# Mutations in a minibinder against an IS21 family transposase

The target is a bacterial IS21 family transposase.

Target sequence: MAQLGFVDRHEAVHFLGPPGTGKSHLATALGVEAVKAGKSVYFTNLADLIGSLARSEREGRLQERIRFFCRPSLLIVDEIGYLPVVQGGGNLFFQLVNARYERGAMILTSNRGFAEWGDVFGDPVVATALLDRLLHHAVVVQIEGSSYRLRQHAELMPEHVRSKALIAPPAFAPPQKPRGRAPKNPQSSLASTSA

Starting minibinder sequence: QHYDVRTPGVRRRVRMLRKMMEYLMKKSGVESEELRRLLREIERYQDEGDSVKFDERLVKFILASRRNFPEELEEYYRENQ

The two are predicted to dock like this:
């Protein structure tokens, strides 16, 4: 897929927008395309990710867990700002982001603007450090209104306007049917690329 | 459009950015008109309530801080963690 170059360049893609605008579907669609292209992909949300890191820290195995999350070529972190972050979670997330900054691509989705990340993570300095790593080589896609209207604008945008929006959406995949029953883990991209 | 940049939390964020900018310039001994301009723009768009332009300038401010003061910025993060 022509829009997967960010994975090889170890860049980040940020999908920002109100709830219900298709951010998670776009992130999932890019993840599926990456798997089809032979890349390992791990999908999680911020609360689960931080919970896993915090548990591993309590057990004295934080670095082992960070390495686990560093193995996939693409790590997708959904739902930034949807749920409270536990105390100290911002620093744990920063350690992971910092570890991946040099080695792996990310997709992040959020319903909160970057200005609000100080509140999301409970510390404006941690939020700034996170953004420093996540935005240094990044594509930011702001989604407004209907996913249909966004796809039309992206497909019709002139090159210079599309560059201002950072990146055209990948081949716009329709939202996957609700995948709640599909085992997300069997095709777990971690197994395919960790090798 | 999606959120209010004039909340107390966002105002605290802008105050932190100003303190960070002052630290970077003092630590390095180098002034940056680029950072001062970007911070003024952040403050202007905050007052106007323009969250899209606020975020664009915030991103530019963070990237310019890293580009112009990379070592001082890492020290700032370390000291304020």
């Amino acid at each position: 897929m022509a829009q997967l170059g960010f994975v090889d360049r170890h860049e980040a893609v940020h999908f920002l927008g109100p709830p219900g605008t298709g951010k998670s579907h776009l992130a999932t669609a890019l993840g599926v395309e990456a798997v089809k292209a032979g890349k390992s992909v791990y999908f999680t949300n911020l609360a689960d990710l931080i919970g896993s890191l915090a548990r591993s820290e309590r057990e004295g195995r934080l670095q082992e867990r960070i390495r686990f999350f560093c193995r996939p070529s693409l790590l997708i972190v959904d739902e930034i700002g949807y749920l409270p972050v536990v105390q100290g979670g911002g620093n744990l997330f920063f350690q992971l982001v910092n570890a991946r900054y040099e080695r792996g691509a990310m997709i992040l989705t959020s319903n909160r603007g970057f200005a609000e990340w100080g509140d999301v993570f409970g510390d404006p300095v941690v939020a700034t450090a996170l953004l420093d790593r996540l935005l240094h080589h990044a594509v930011v896609v702001q989604i407004e209104g209907s996913s249909y209207r966004l796809r039309q604008h992206a497909e019709l945008m002139p090159e210079h306007v599309r560059s201002k929006a950072l990146i055209a959406p990948p081949a716009f995949a329709p939202p996957q049917k609700p995948r709640g029953r599909a085992p997300k883990n069997p095709q777990s991209s971690l197994a395919s690329t960790s090798a | 459009q999606h959120y209010d940049v004039r909340t107390p939390g966002v105002r605290r964020r802008v105050r932190m950015l100003r303190k960070m900018m002052e630290y970077l310039m003092k630590k390095s001994g180098v002034e940056s008109e680029e950072l001062r301009r970007l911070l003024r723009e952040i403050e202007r768009y905050q007052d106007e309530g323009d969250s899209v332009k606020f975020d664009e300038r915030l991103v530019k401010f963070i990237l310019a801080s890293r580009r112009n003061f990379p070592e001082e910025l890492e020290e700032y993060y370390r000291e304020n963690q």

Every structure here is predicted, and every binding outcome is inferred from those predictions rather than measured.

## M16V

The M16V variant is predicted to bind the target about as well as its parent, the starting design. M16, on binder helix 1, lies against target P124 and V125, while the shorter valine reaches only P124. The methionine's contact with V125 therefore seems dispensable, but with nothing gained, the parent stays as it is.

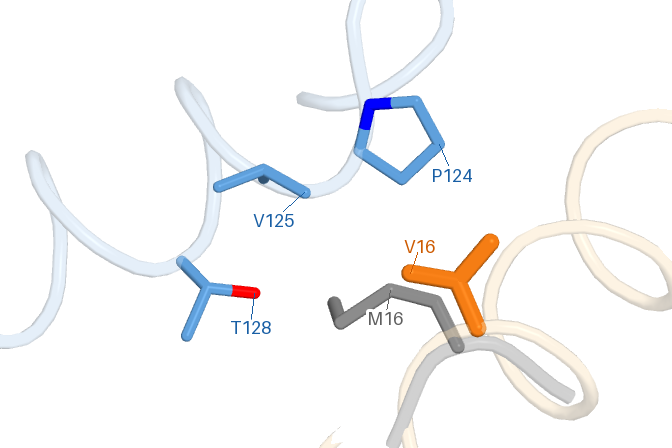
M16V near target P124, V125 and T128, with the old side chain in gray, the new one in orange and target residues in blue. Throughout, dashed lines are the polar contacts of just the one model drawn; a bond that most other predictions lack is treated as absent in the text.

## Q81Y

By the model's reckoning, the Q81Y variant is a weaker binder than the parent. Q81, the binder's C-terminal residue, only grazes target N91 and F94. Tyrosine packs against both and against V126, and binder Q1 picks up target P18. These added contacts don't explain the decline, though a rigid ring with a hydroxyl may be awkward to accommodate here. Q81 stays.

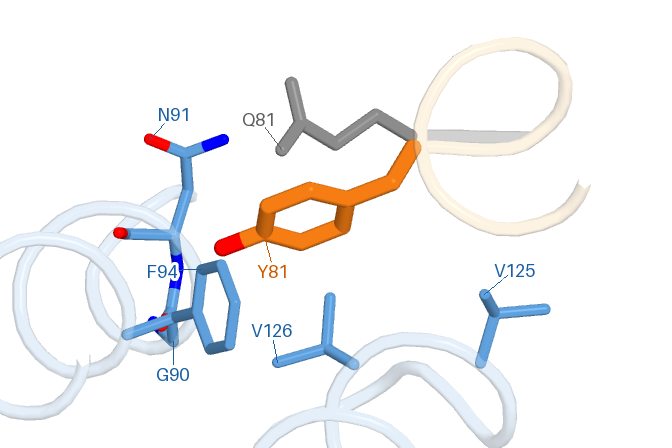
Q81Y beside target N91, F94, V125 and V126.

## R66V

The R66V variant, set against the parent, is computed to be a far weaker binder. From binder helix 3, R66 forms a salt bridge with target D132, hydrogen-bonds to Y101 and rests against H136. With valine, the model cannot place the binder with confidence. A short, uncharged side chain presumably has no way to replace those polar interactions, and the mutation is dropped.

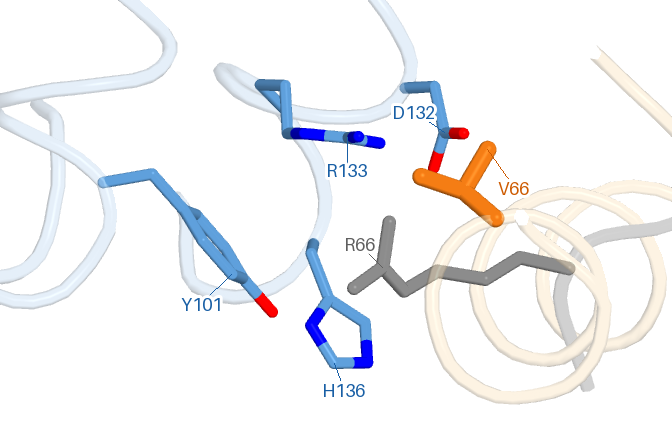
R66V overlaid on the parent's pose, with target Y101, D132, R133 and H136.

## V10S

If V10S is introduced, predicted binding is impaired. V10, on binder helix 1, sits against target A115, which serine scarcely reaches. An alanine methyl offers a hydroxyl nothing to bond with, so the likely cost is the loss of a small hydrophobic contact. The parent keeps V10.

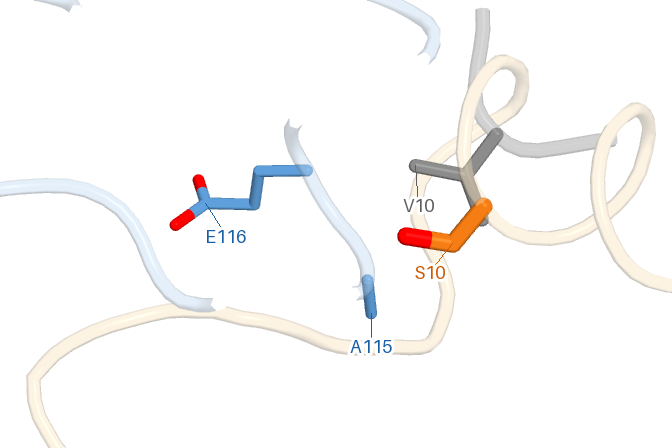
V10S next to target A115 and E116.

## Y77H

The Y77H variant is predicted to bind the target far worse than the parent. Y77, on binder helix 4, lies across target T128, A129 and D132 and hydrogen-bonds to the aspartate. Histidine keeps T128 and A129 but loses D132, probably because it is too short.

Elsewhere, binder R12 loses its salt bridge to target D119, binder I62 its contact with T128, and binder R66 its hydrogen bond to Y101. This suggests that the tyrosine helps seat the whole binder, and it is retained.

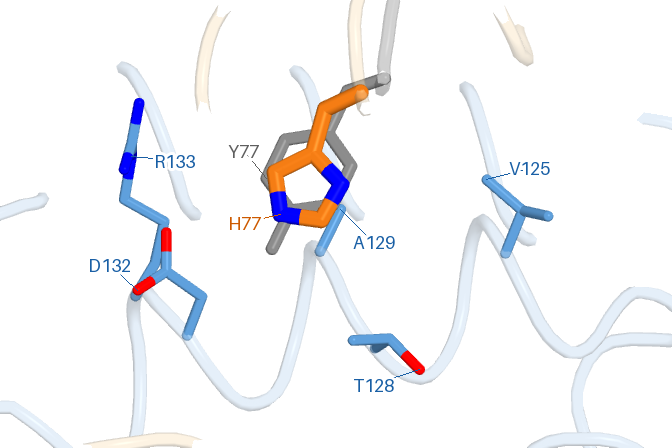
Y77H with target T128, A129, D132 and R133.

## L58W

In the model, the L58W variant is a weaker binder than the parent. Either side chain, projecting from binder helix 3, contacts target F114 and A115, so the differences lie with other residues. Binder V59 gains target H153, but binder V10 comes off A115, and binder R13 loses its hydrogen bonds to the F114 backbone and T128. The bulky indole may be crowding helix 1 away from its partners. L58 stays.

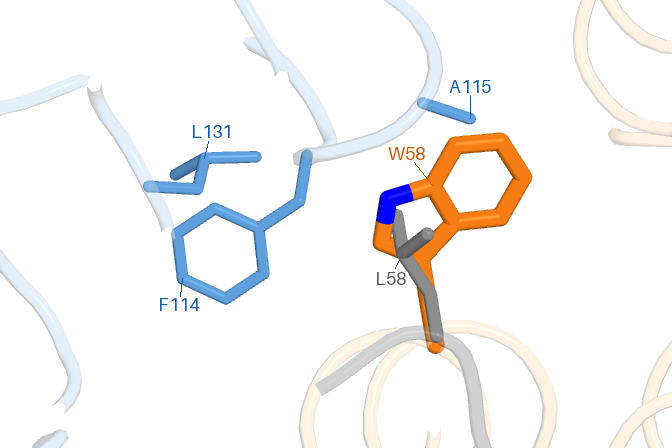
L58W beside target F114, A115 and L131.

## D55L

The D55L variant, compared with the parent, is expected to be a much weaker binder. D55, on binder helix 3, hydrogen-bonds to the backbone of target F114 and A115, and the leucine candidate yields no reliable bound arrangement. Those target residues begin a helix, where exposed amide groups typically welcome a carboxylate. Leucine cannot accept their hydrogen bonds, which plausibly accounts for the loss, and it is not kept.

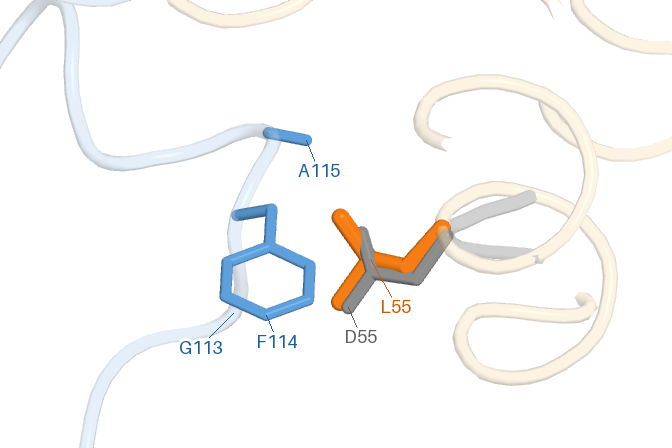
D55L superimposed on the parent's pose, with target G113, F114 and A115.

## I62K

With I62K, the computed verdict for binding is severe impairment. I62, on binder helix 3, nestles against target T128, L131 and D132, whereas the lysine candidate cannot be confidently positioned. One might imagine lysine pairing with D132, but this spot appears to need compact hydrophobic packing, and partly burying a charge is expensive. The parent is unchanged.

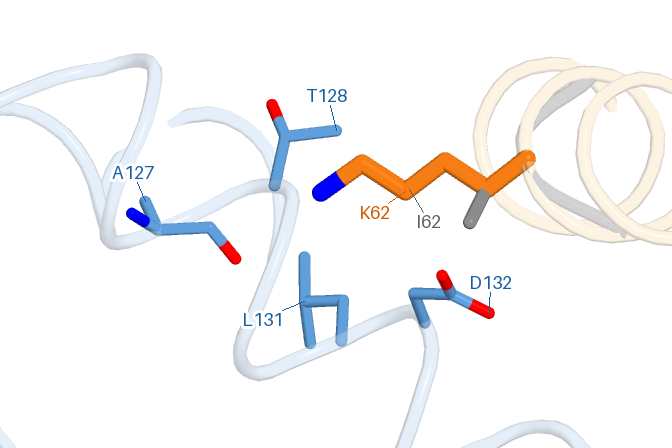
I62K laid onto the parent's pose, with target A127, T128, L131 and D132.

## M16S

The M16S variant is predicted to bind the target better than the parent. Like valine, serine keeps target P124 and gives up V125, but this time binder R13, a turn away on helix 1, gains a contact with target A127. A small polar residue may give the arginine room to settle in a way that branched valine does not. This candidate becomes the parent.

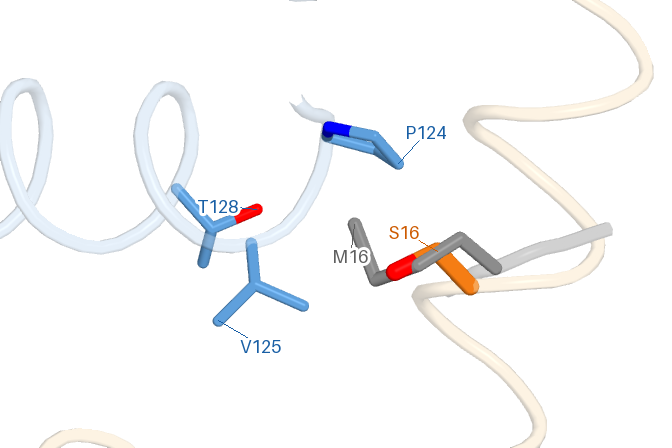
M16S near target P124, V125 and T128.

## S16Y

By the model's estimate, the S16Y variant is a far weaker binder than its new parent. Tyrosine keeps target P124 and reaches V125, as methionine does, while binder Y76 loses its own contact with V125. The ring may be intruding where helix 4 meets the target. Taken together, the variants at position 16 suggest that bulk brings no advantage, and S16 is carried forward.

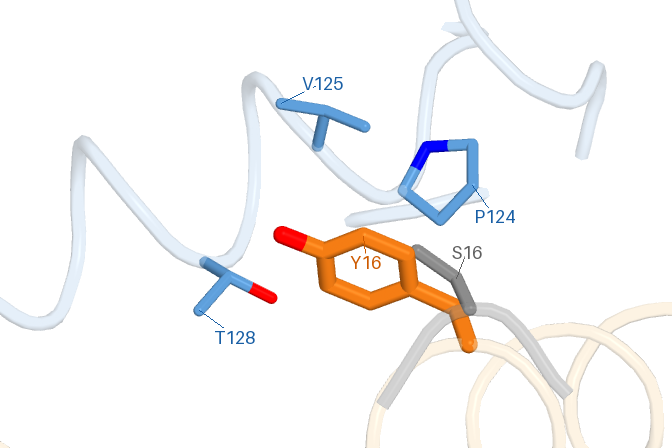
S16Y alongside target P124, V125 and T128.

## D55E

The D55E variant, set against the parent, is modelled as a stronger binder. In this parent, binder D55 touches target F114 and hydrogen-bonds to the A115 backbone. Glutamate bonds to the F114 backbone instead and packs against both G113 and F114. Unlike leucine it preserves the carboxylate, and its extra methylene may allow a better approach to the start of the target helix. E55 joins S16 in the parent.

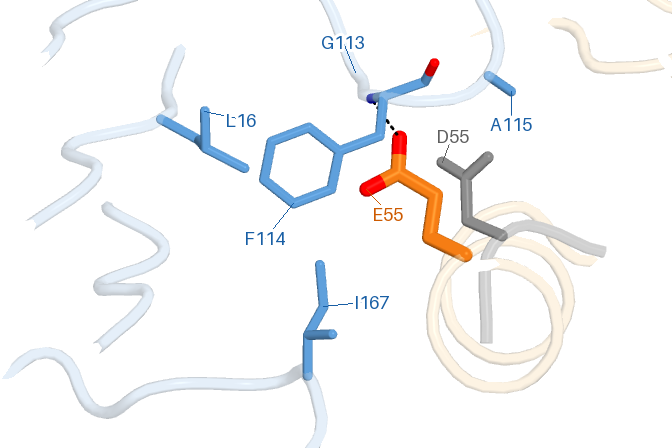
D55E with target G113, F114 and A115.

## Y77G

If Y77G is introduced, predicted binding falls sharply. Glycine removes both the ring that covers target T128 and A129 and the hydroxyl that bonds to D132, and the model finds no convincing placement for the binder. Glycine may also loosen binder helix 4. As with histidine, the result argues for the full reach of tyrosine, which stays.

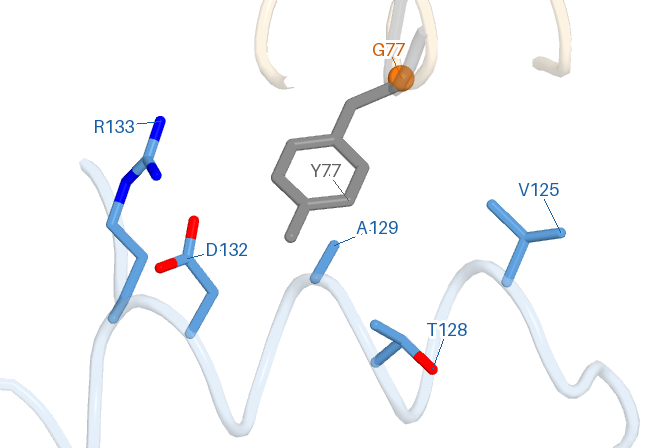
Y77G overlaid on the parent's pose, with target T128, A129 and D132.

## Y76L

The Y76L variant is computed to bind the target far worse than the parent. On binder helix 4, leucine contacts target V125 just as tyrosine does. Binder N80 gains a hydrogen bond to target D123, while binder R13 loses its packing against P124 and A127. The local contact doesn't explain so large a drop, although the changes at R13 hint that the ring helps position the binder's helices. Y76 is kept.

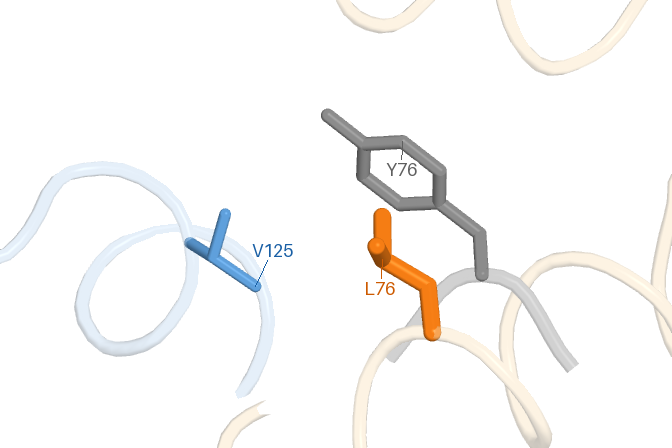
Y76L beside target V125.

## R66K

By the model's reckoning, the R66K variant is a much weaker binder than the parent. Lysine reproduces the contacts that binder R66 makes in this parent: the salt bridge to target D132, packing against D132 and H136, and proximity to the like-charged R133. The contacts thus leave the result unexplained. Arginine's flat guanidinium group may offer a geometry that neither lysine nor valine can match, and R66 remains.

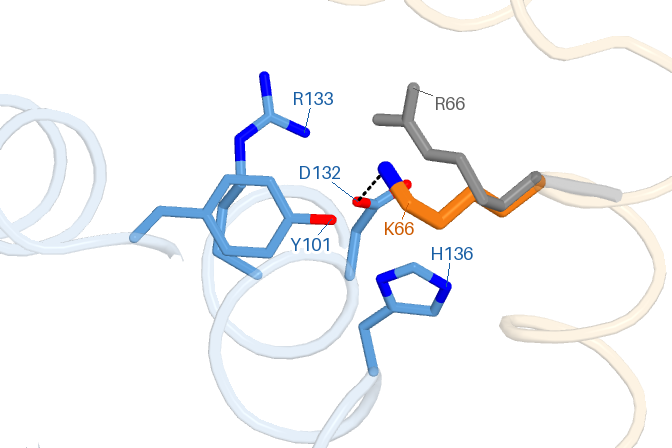
R66K among target Y101, D132, R133 and H136.

## Q81L

The Q81L variant, relative to the parent, is predicted to be a stronger binder. Where the binder's terminal glutamine merely brushes target N91, leucine settles against F94, V125 and V126, although binder E55 loses its contact with G113. The leucine's partners form a hydrophobic patch. Since tyrosine also reaches F94 and V126 yet fares worse, the patch seems to prefer a smaller, wholly nonpolar side chain. L81 is carried into the parent.

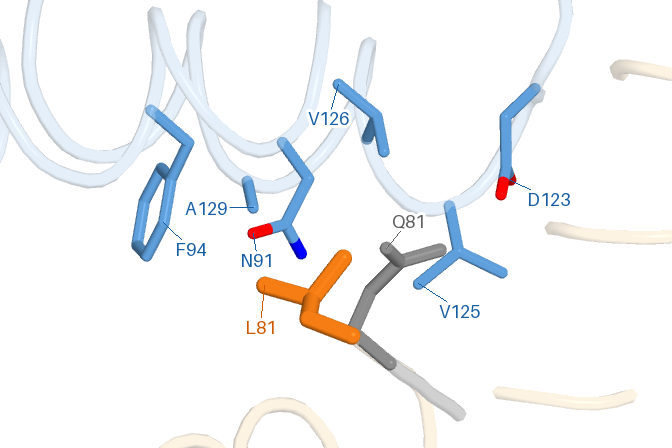
Q81L with target N91, F94, V125 and V126.

## E56D

With E56D, the modelled verdict for binding is essentially no change. Position 56 is next to E55 on binder helix 3, but neither glutamate nor aspartate makes a persistent target contact there. Shortening the side chain while keeping its charge apparently matters little, and the parent retains E56.

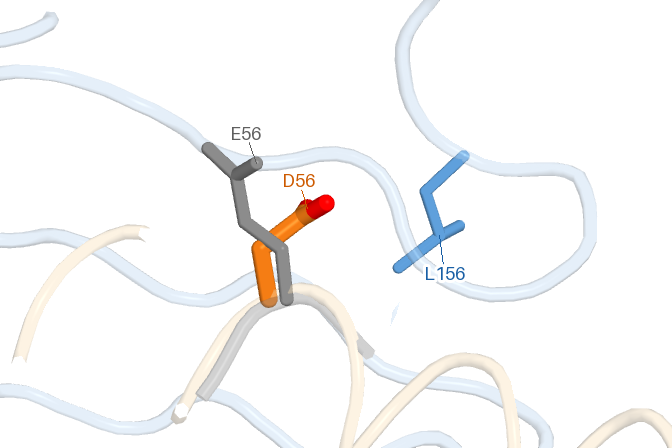
E56D shown with target L156.

## Y76E

The Y76E variant is predicted to bind the target far worse than the parent. Binder Y76 now only skims target V125, yet with glutamate, which makes no lasting contact, the binder shifts on the target. Binder R13 loses P124 and its hydrogen bond to the F114 backbone, moving onto A115. Binder Y3 leaves A115, and binder E55 regains G113. Both replacements of Y76 disturb R13, supporting an indirect, structural role for the tyrosine. The mutation is dropped.

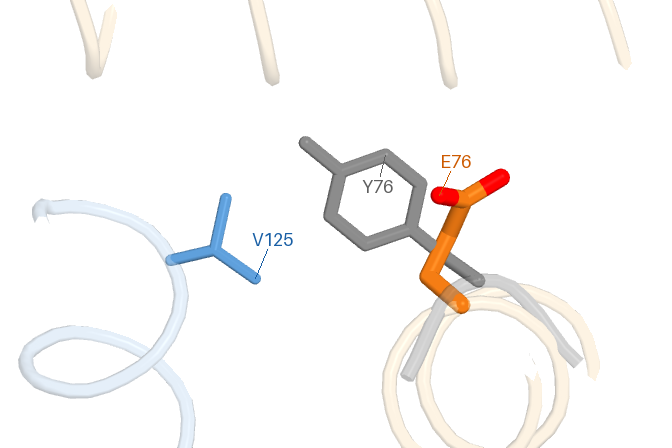
Y76E next to target V125.

## The final design

The best design carries M16S, D55E and Q81L, and is predicted to bind far better than the starting design.

Final sequence: QHYDVRTPGVRRRVRSLRKMMEYLMKKSGVESEELRRLLREIERYQDEGDSVKFEERLVKFILASRRNFPEELEEYYRENL

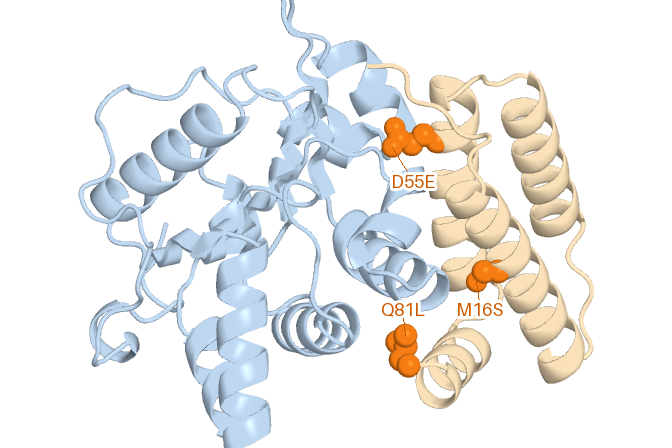
The whole final complex, with the target in pale blue, the binder in pale orange and the side chains that differ from the start as orange spheres.

## What this target wants from a binder

Around target D132, the predictions favor arginine at binder position 66 for the salt bridge, tyrosine at 77 for packing and a hydrogen bond, and hydrophobic isoleucine at 62. At target F114 and A115, they favor a backbone-binding carboxylate at binder position 55, preferably glutamate, flanked by modest hydrophobic residues such as V10 and L58. Binder R13 links this region to target T128, while binder R12 and E74 form salt bridges with target D119 and R133, respectively, though none of these three is tested by mutation.

Near target P124 and V125, the predictions favor a small serine at binder position 16 and a leucine at 81 that extends to F94 and V126. They also favor keeping binder Y76, despite its sparse direct contact.

They disfavor large aromatic rings at binder positions 16, 58 and 81, serine at 10, lysine at 62, and loss of the carboxylate at 55. Even the seemingly mild R66K and Y77H carry heavy predicted costs, so preserving a charge or a ring is not enough beside target D132.